User: A lone methionine sits beside a pair of aspartates in a loop of my target, a DUF3870 domain-containing protein from Bacillales. What does this site want from an antibody Fv?

Target: MNQEKQNDQVLVAGFAQLPKGTPVFELQKVIGCVLVVDTQTHIIEKATFTFIQAITNEFLATIVEGRSIMDDLEVITKDMEKKLLIPPQKATIQSFVSARNRYLEER

Starting Fv: VH: QVQLVQSGAEVKKPGSSVKVSCKASGGSFDDGIDHWVRQAPGQGLEWIGRIIPDSGKTNYNQKFKGRATITADKSTSTAYMELSSLRSEDTAVYYCARVWYSGFQLFEYWGQGTLVTVSS VL: QIQLTQSPSSLSASVGDRVTITCSASSSFVPYYWYQQKPGKAPKAWIYYTRRLASGVPSRFSGSGSGTDYTLTISSLQPEDFATYYCQQYFNGLWTFGGGTKVEIK

Computed backbone of the complex, before any changes:
């Protein structure tokens, strides 16, 4: 492991509430987005989400990993919108936006 | 493969308007964002603005706000840039370029350019 | 709006030379992109996210930098590399190009 690379990274998280009155809300209440970001390049090095199913979290990671967290939100969120054919789509996108806003606040 | 074909060269008088078209083929028009960039003779590249075809949302370089209007027609996969109140310094080659949502904000595809000459 | 200053505005070099082009932002933003343009042609995407090569770009090209200062380097200049190179940055819905650096044959 490259110690210099790890010292230049931060972990940020954002959360969004799942739609109330649905079975998925009763199972976990919120969805989270967790990002590891290189503070020198602003690239999302690792990403995960807090869905129960690993396949969902892994697919979401492929959409955002390798992108700059400083990129136009419209591009990133639209890519997610077109690729996520799931009921909690909006909450999932909002959890990412929340994590990104946290990163921007702590700069 | 994805191609962007622009309308032909134009000669305009000061005070008039020009509307340049950019037709996309070989890919989904709705999977990306249309950008416009110009280049005056012997000069560098200058970003004008962009449109998101799905929503019609636009952003403009402040220099062109009020004079540039960017539109898109999804049914023909064509974007348009109209520049009004033309002046001699608007003489340039005008390019369209596209950014794909799955891309990394990279202007990967460019039109061939449209020369607009403004002369009195 | 952010200004990107490229340096030098032009340079003359021989095949095999190491060439370095600098892009400086007027504020603390990362220049994300570089483009190559040959006369009479549209620009081609060259480098994105500071150091990543676009598809088909030879490995003799590299990008680096942080904060407000960024470089494009050609380790061993080839005949096809004579062109104008532009840096570009995105911030808050606005895209800005640098003034360009023309690389000419000596």
């Amino acid at each position: 492991m490259n110690q210099e690379k790890q010292n230049d990274q931060v972990l940020v998280a954002g959360f969004a509430q799942l739609p109330k009155g649905t079975p998925v809300f009763e199972l976990q209440k919120v969805i989270g987005c967790v990002l590891v970001v290189d503070t020198q390049t602003h690239i999302i090095e690792k990403a995960t989400f807090t869905f129960i199913q690993a396949i969902t979290n892994e697919f979401l990671a492929t959409i955002v990993e390798g992108r700059s967290i400083m990129d136009d939100l419209e591009v990133i969120t639209k890519d997610m919108e077109k690729k996520l054919l799931i009921p909690p789509q909006k909450a999932t996108i909002q959890s990412f936006v929340s994590a990104r806003n946290r990163y921007l606040e702590e700069r | 493969q994805v191609q962007l074909v622009q309308s032909g060269a134009e000669v305009k008088k000061p005070g008039s308007s020009v509307k340049v078209s950019c037709k996309a083929s070989g890919g989904s028009f709705d999977d990306g964002i249309d950008h416009w960039v110009r280049q005056a003779p012997g000069q560098g590249l200058e970003w004008i603005g962009r449109i998101i075809p799905d929503s019609g949302k636009t952003n403009y370089n402040q220099k062109f706000k009020g004079r540039a209007t960017i539109t898109a027609d999804k049914s023909t996969s064509t974007a348009y840039m109209e520049l009004s109140s033309l002046r001699s310094e608007d003489t340039a080659v005008y390019y369209c370029a596209r950014v794909w949502y799955s891309g990394f904000q990279l202007f990967e595809y460019w039109g061939q350019g449209t020369l607009v000459t403004v002369s009195s | 709006q952010i200004q990107l200053t490229q340096s030098p505005s032009s340079l003359s070099a021989s095949v095999g030379d190491r060439v370095t082009i600098t892009c400086s932002a007027s504020s603390s933003f990362v220049p994300y992109y570089w483009y190559q343009q040959k006369p009479g042609k549209a620009p081609k995407a060259w480098i994105y996210y500071t150091r990543r090569l676009a598809s088909g770009v030879p490995s003799r090209f590299s990008g680096s930098g942080s904060g407000t200062d960024y470089t494009l380097t050609i380790s061993s200049l080839q005949p096809e590399d004579f062109a104008t190179y532009y840096c570009q940055q995105y911030f808050n819905g606005l895209w800005t190009f640098g003034g360009g650096t023309k690389v000419e044959i000596k």

Expert: All structures and binding changes here are computed predictions, with nothing measured in a lab. Numbering is sequential along each chain. Antibody residues are labelled heavy or light, and the rest are the target's. Each variant is built on and compared with the incumbent, the best design so far.

User: What does heavy Q105→L do?

Expert: This CDR-H3 glutamine lies against D71 and D72, hydrogen-bonding to D71 and the D72 backbone. Predicted binding is much weaker, and no reliable pose emerges. Leucine's side chain cannot make those bonds, a likely cause.

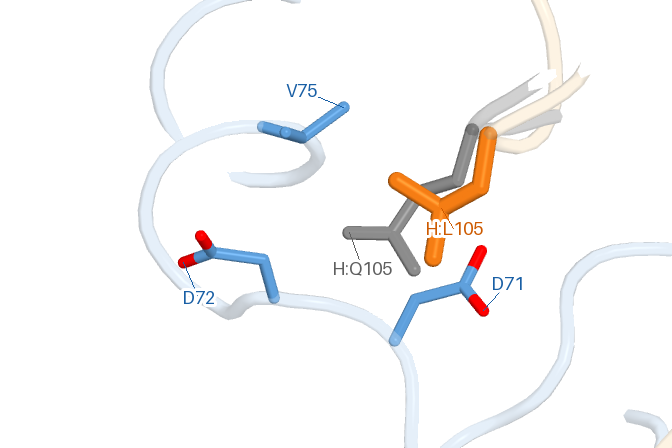
Heavy Q105→L near D71, D72 and V75, with the old side chain gray, the new one orange and target residues blue. Throughout, dashed lines are the polar contacts of just the one model drawn; some don't hold up in repeat predictions, and the text doesn't count them.

User: And heavy I52→Y + heavy Y101→W + light V30→A?

Expert: Heavy I52 rests on E74, and light V30 grazes H42. Heavy Y101 covers V75, K78, D79 and K82 while its backbone bonds to R67. The variant is predicted to destabilize the complex greatly, leaving its placement uncertain. The larger rings may crowd the target helix, though no mutation is isolated.

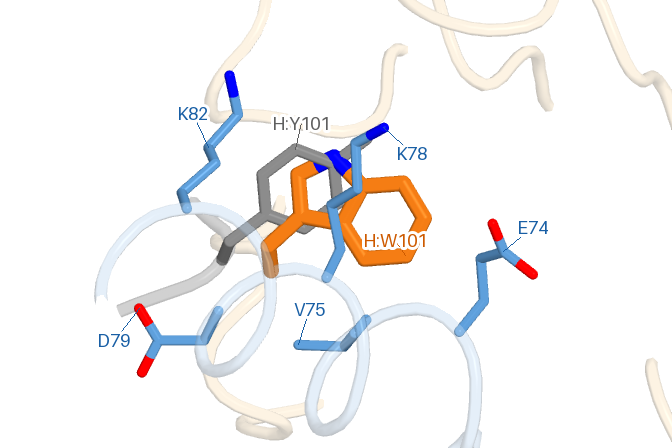
Heavy Y101→W, overlaid on the incumbent's pose, with E74, V75, K78, D79 and K82.

User: What about heavy S102→G + heavy G103→N + light Y90→A?

Expert: Heavy S102 skims R67, D79 and K83, the heavy G103 backbone bonds to R67, and light Y90 leans on D71 and D72. Predicted binding is reduced. All three replacements make only faint contact, and heavy Q105 stops packing against D72. Losing the glycine's bond to R67 may contribute.

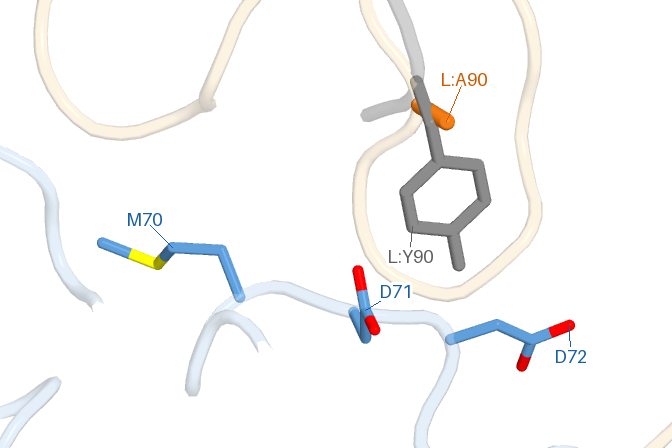
Light Y90→A with M70, D71 and D72.

User: How does heavy R50→F fare?

Expert: This CDR-H2 arginine forms a salt bridge with D72. The mutation is predicted to weaken binding sharply, with no dependable pose. Phenylalanine probably leaves the aspartate without a charge partner.

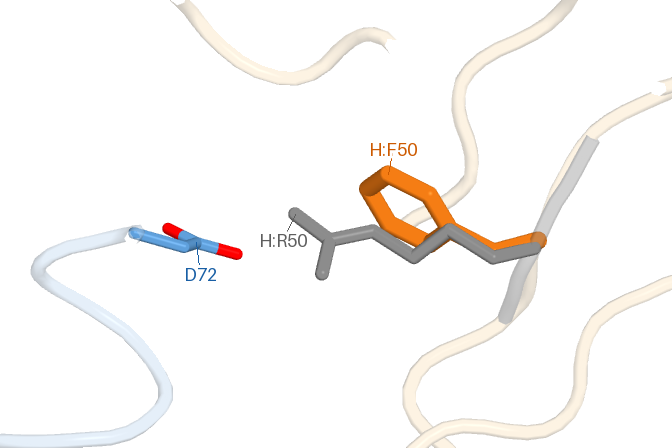
Heavy R50→F, overlaid on the incumbent's pose, beside D72.

User: And light R52→K?

Expert: This CDR-L2 arginine hydrogen-bonds to the G66 backbone. Predicted binding is essentially unchanged, so the incumbent stays. Lysine only brushes I43 and G66, while heavy D31 gains packing against K82. The original bond appears dispensable.

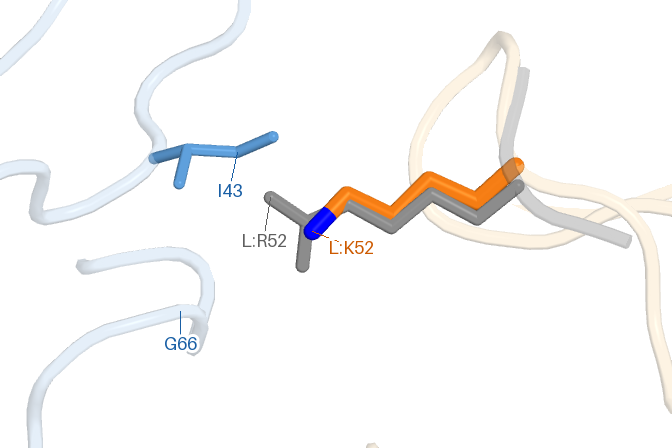
Light R52→K with I43 and G66.

User: What happens with heavy I33→L + light Y33→E + light Y49→F?

Expert: Heavy I33 grazes V75, and light Y33 grazes D71. Light Y49 lies across R67, S68 and D71, hydrogen-bonding to D71 and the S68 backbone. Predicted binding is far weaker, and the new contacts are uncertain. Plausibly, D71 is ill served by losing a hydroxyl partner and gaining an acidic neighbour.

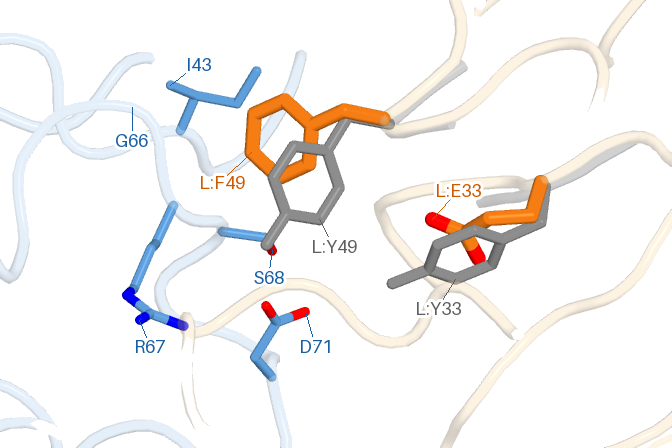
Light Y49→F + light Y33→E, overlaid on the incumbent's pose, near R67, S68 and D71.

User: And heavy D30→F + heavy Y101→L + heavy F104→H?

Expert: The heavy D30 backbone bonds to K82, heavy Y101 covers the helix from V75 to K82, and heavy F104 rests on R67. Together the mutations are predicted to destabilize the complex severely. Without a trustworthy pose, losing the tyrosine's broad ring is just one possible explanation.

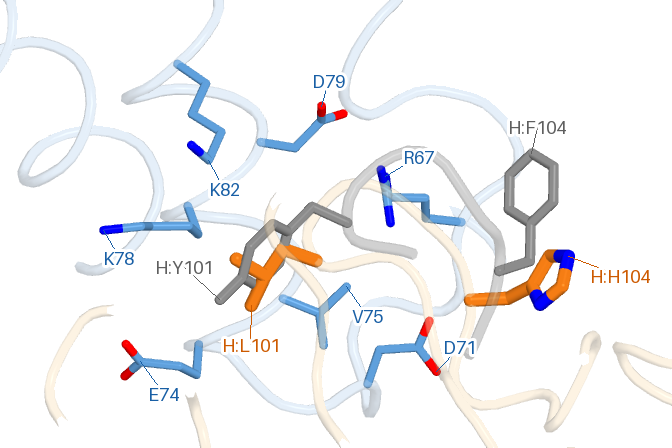
Heavy Y101→L + heavy F104→H, overlaid on the incumbent's pose, near R67, V75, K78, D79 and K82.

User: What about heavy I33→V?

Expert: This CDR-H1 isoleucine just reaches V75. Predicted binding is improved, and the variant becomes the incumbent. Valine touches V75 as lightly, but heavy R50 gains a salt bridge with E74. The smaller side chain may give that arginine room to shift.

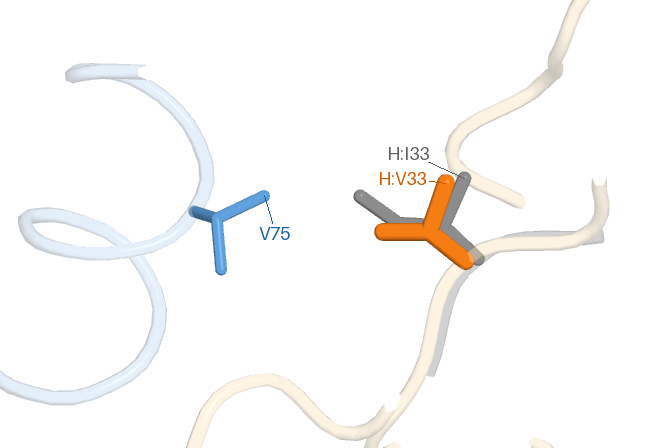
Heavy I33→V beside V75.

User: How does heavy R50→Y + light P31→A + light Y49→F fare?

Expert: Heavy R50 now pairs with D72 and E74, and light P31 sits against S68. Light Y49 retains its contacts and also meets I43. Predicted binding is greatly reduced, with no credible pose. Removing the arginine's charge and the tyrosine's hydroxyl echoes earlier losses, so either or both may be responsible.

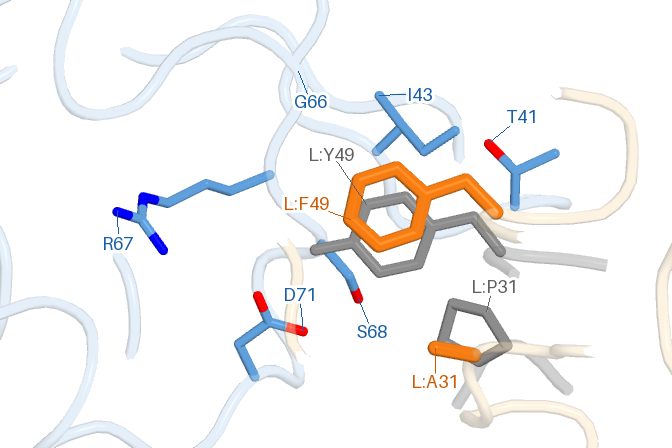
Light Y49→F + light P31→A near I43, R67, S68 and D71.

User: And heavy F107→L + light P31→V + light Y90→T?

Expert: Heavy F107 has no consistent target contact, light P31 meets S68, and light Y90 meets D71 and D72. This combination is predicted to weaken binding greatly. Valine packs against S68 and M70, threonine skims M70 and D71, and leucine stays off the target. Light Y49 loses its S68 backbone bond, yet the light chain gains contacts with Q40, H42 and R100. These mixed changes do not explain so large a drop.

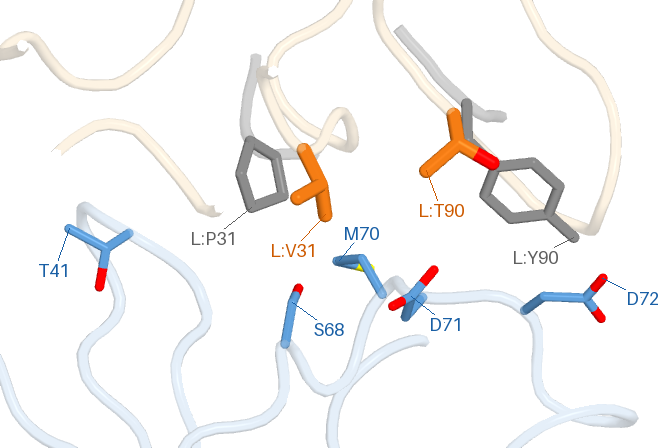
Light P31→V + light Y90→T near S68, M70, D71 and D72.

User: And heavy S55→D + light P31→T + light Y90→S?

Expert: Heavy S55 has no lasting target contact, while the light residues again meet S68 and the D71 and D72 pair. Predicted binding is much stronger, making this the incumbent. Aspartate forms a salt bridge with K78 despite lying near acidic E74, threonine packs against S68 and hydrogen-bonds to it, and serine grazes M70.

Elsewhere, heavy S102 bonds to K83, the light S28 backbone bonds to H42, and light T50 meets T41. Heavy R50 loses its E74 bridge, and heavy Q105 its hold on D72. The new polar pairings plausibly outweigh those losses, but no single mutation can take the credit.

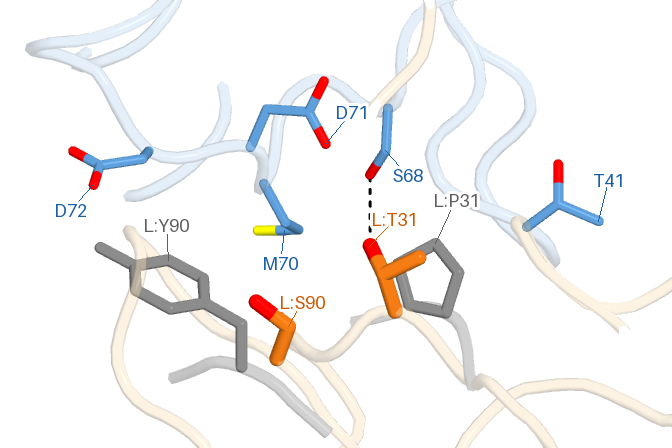
Light P31→T + light Y90→S near S68, M70, D71 and D72.

User: What does heavy I52→T + heavy Y101→G + light Y49→T do?

Expert: Heavy I52 rests on E74, heavy Y101 covers the helix, and light Y49 spans I43, R67, S68 and D71. Predicted binding is weaker. Both heavy replacements make only glancing contact, and light T49 keeps just I43. Heavy D55 and heavy K57 lose their bridges to K78 and E74, respectively, although heavy G103 gains a backbone bond to D79. The small side chains probably leave too much surface unfilled.

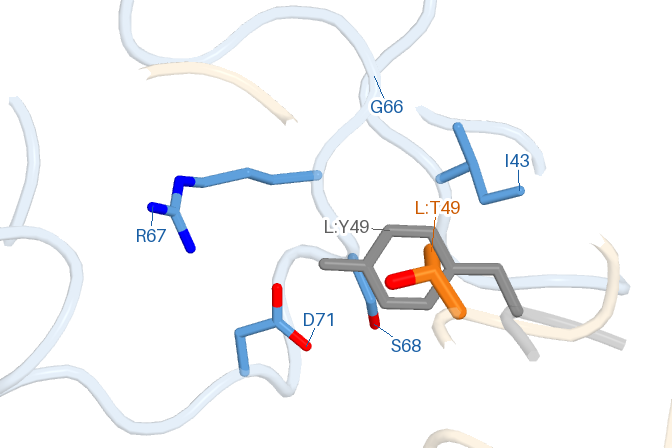
Light Y49→T with I43, G66, R67, S68 and D71.

User: What about heavy S102→G + light F29→V + light G93→S?

Expert: Heavy S102 bonds to K83, light F29 lies against M70 and R107, and light G93 brushes D72. The variant is predicted to destabilize the complex greatly. Both light replacements keep their partners, but the K83 bond disappears, as does heavy F104's packing against G66. Glycine may loosen CDR-H3, since both variants carrying heavy S102→G lose ground. With new bonds to S68 and D72 appearing elsewhere, however, the contacts give no clear answer.

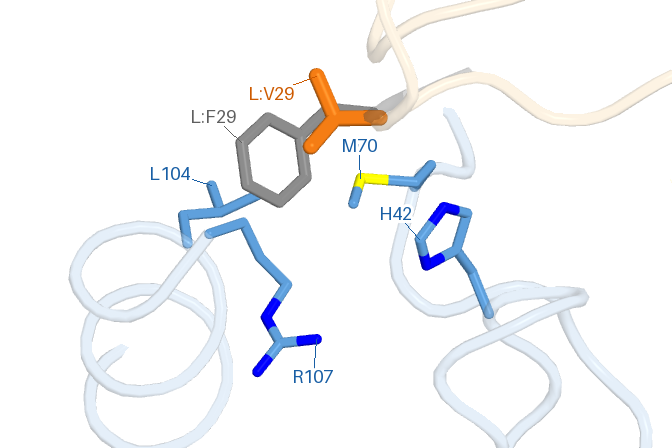
Light F29→V with H42, M70, L104 and R107.

User: How does heavy G103→S + light T50→S + light F91→M fare?

Expert: The heavy G103 backbone bonds to R67, light T50 meets T41, and light F91 rests on M70. Predicted binding is reduced. Methionine still reaches M70, but that R67 bond, the T41 contact and heavy S102's bond to K83 are gone. Both replacements of heavy G103 lose its bond, suggesting that glycine permits the necessary backbone shape.

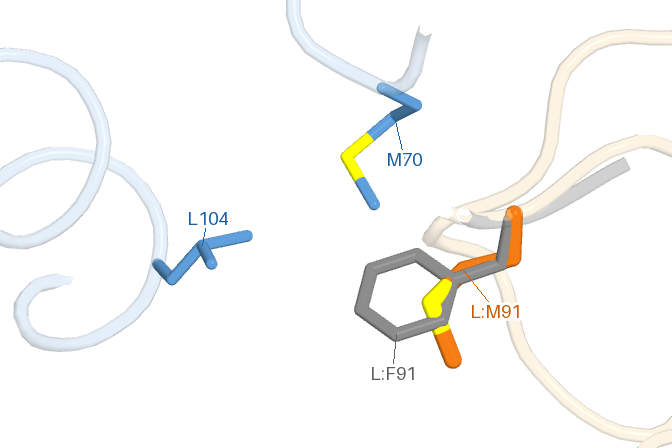
Light F91→M with M70 and L104.

User: And light F29→K?

Expert: The ring lies against M70 and R107. Predicted binding is about the same, and the incumbent stays. Lysine keeps the M70 contact and hydrogen-bonds to the L104 backbone, perhaps offsetting the lost R107 packing.

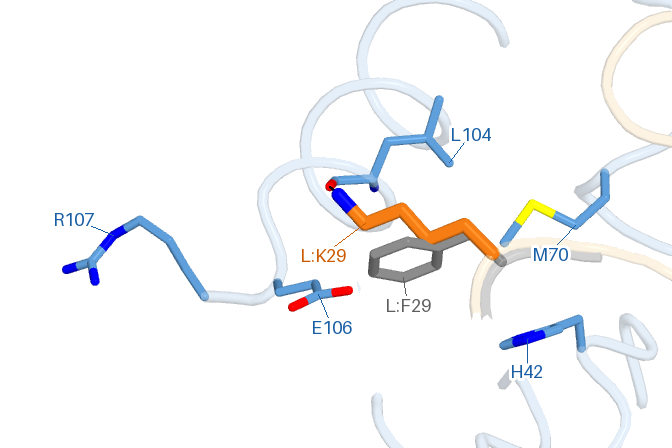
Light F29→K near M70, L104 and R107.

User: Which design comes out best overall?

Expert: The one carrying heavy I33→V + heavy S55→D + light P31→T + light Y90→S. Its predicted binding is far stronger than the starting Fv's, and its interface is modelled with confidence.

Final Fv: VH: QVQLVQSGAEVKKPGSSVKVSCKASGGSFDDGVDHWVRQAPGQGLEWIGRIIPDDGKTNYNQKFKGRATITADKSTSTAYMELSSLRSEDTAVYYCARVWYSGFQLFEYWGQGTLVTVSS VL: QIQLTQSPSSLSASVGDRVTITCSASSSFVTYYWYQQKPGKAPKAWIYYTRRLASGVPSRFSGSGSGTDYTLTISSLQPEDFATYYCQQSFNGLWTFGGGTKVEIK

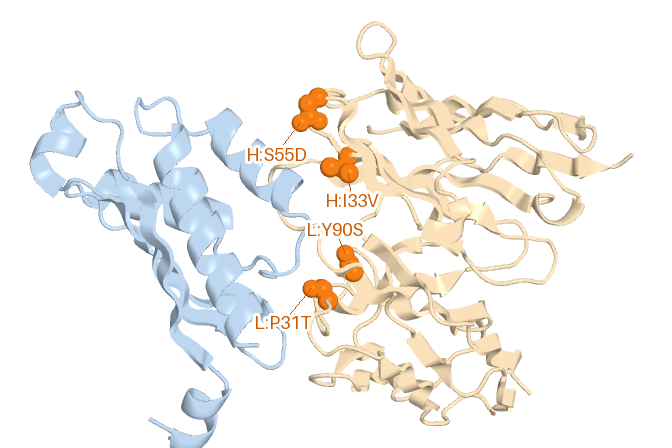
The whole final complex, with the target pale blue, the antibody pale orange and mutated side chains as orange spheres.

User: So what does this target want?

Expert: The predictions favor polar partners for its acidic loop: heavy R50 for D72, and heavy Q105 and light Y49 for D71. Along the helix, they favor the ring of heavy Y101, with aspartates at heavy 31, 54 and 55 facing the K78 and K82 patch. Valine is preferred to isoleucine at heavy 33.

Evidence for heavy D55, heavy Y101, heavy S102, heavy G103, light Y49 and a hydroxyl at light 31 comes only from combined mutations. A small residue at light 90 appears in both gains and losses, while light 29 and light 52 tolerate lysine.

The predictions argue most directly against hydrophobic replacements at heavy 50 and heavy 105. More tentatively, they disfavor replacing heavy Y101 or light Y49, or altering the serine and glycine in CDR-H3.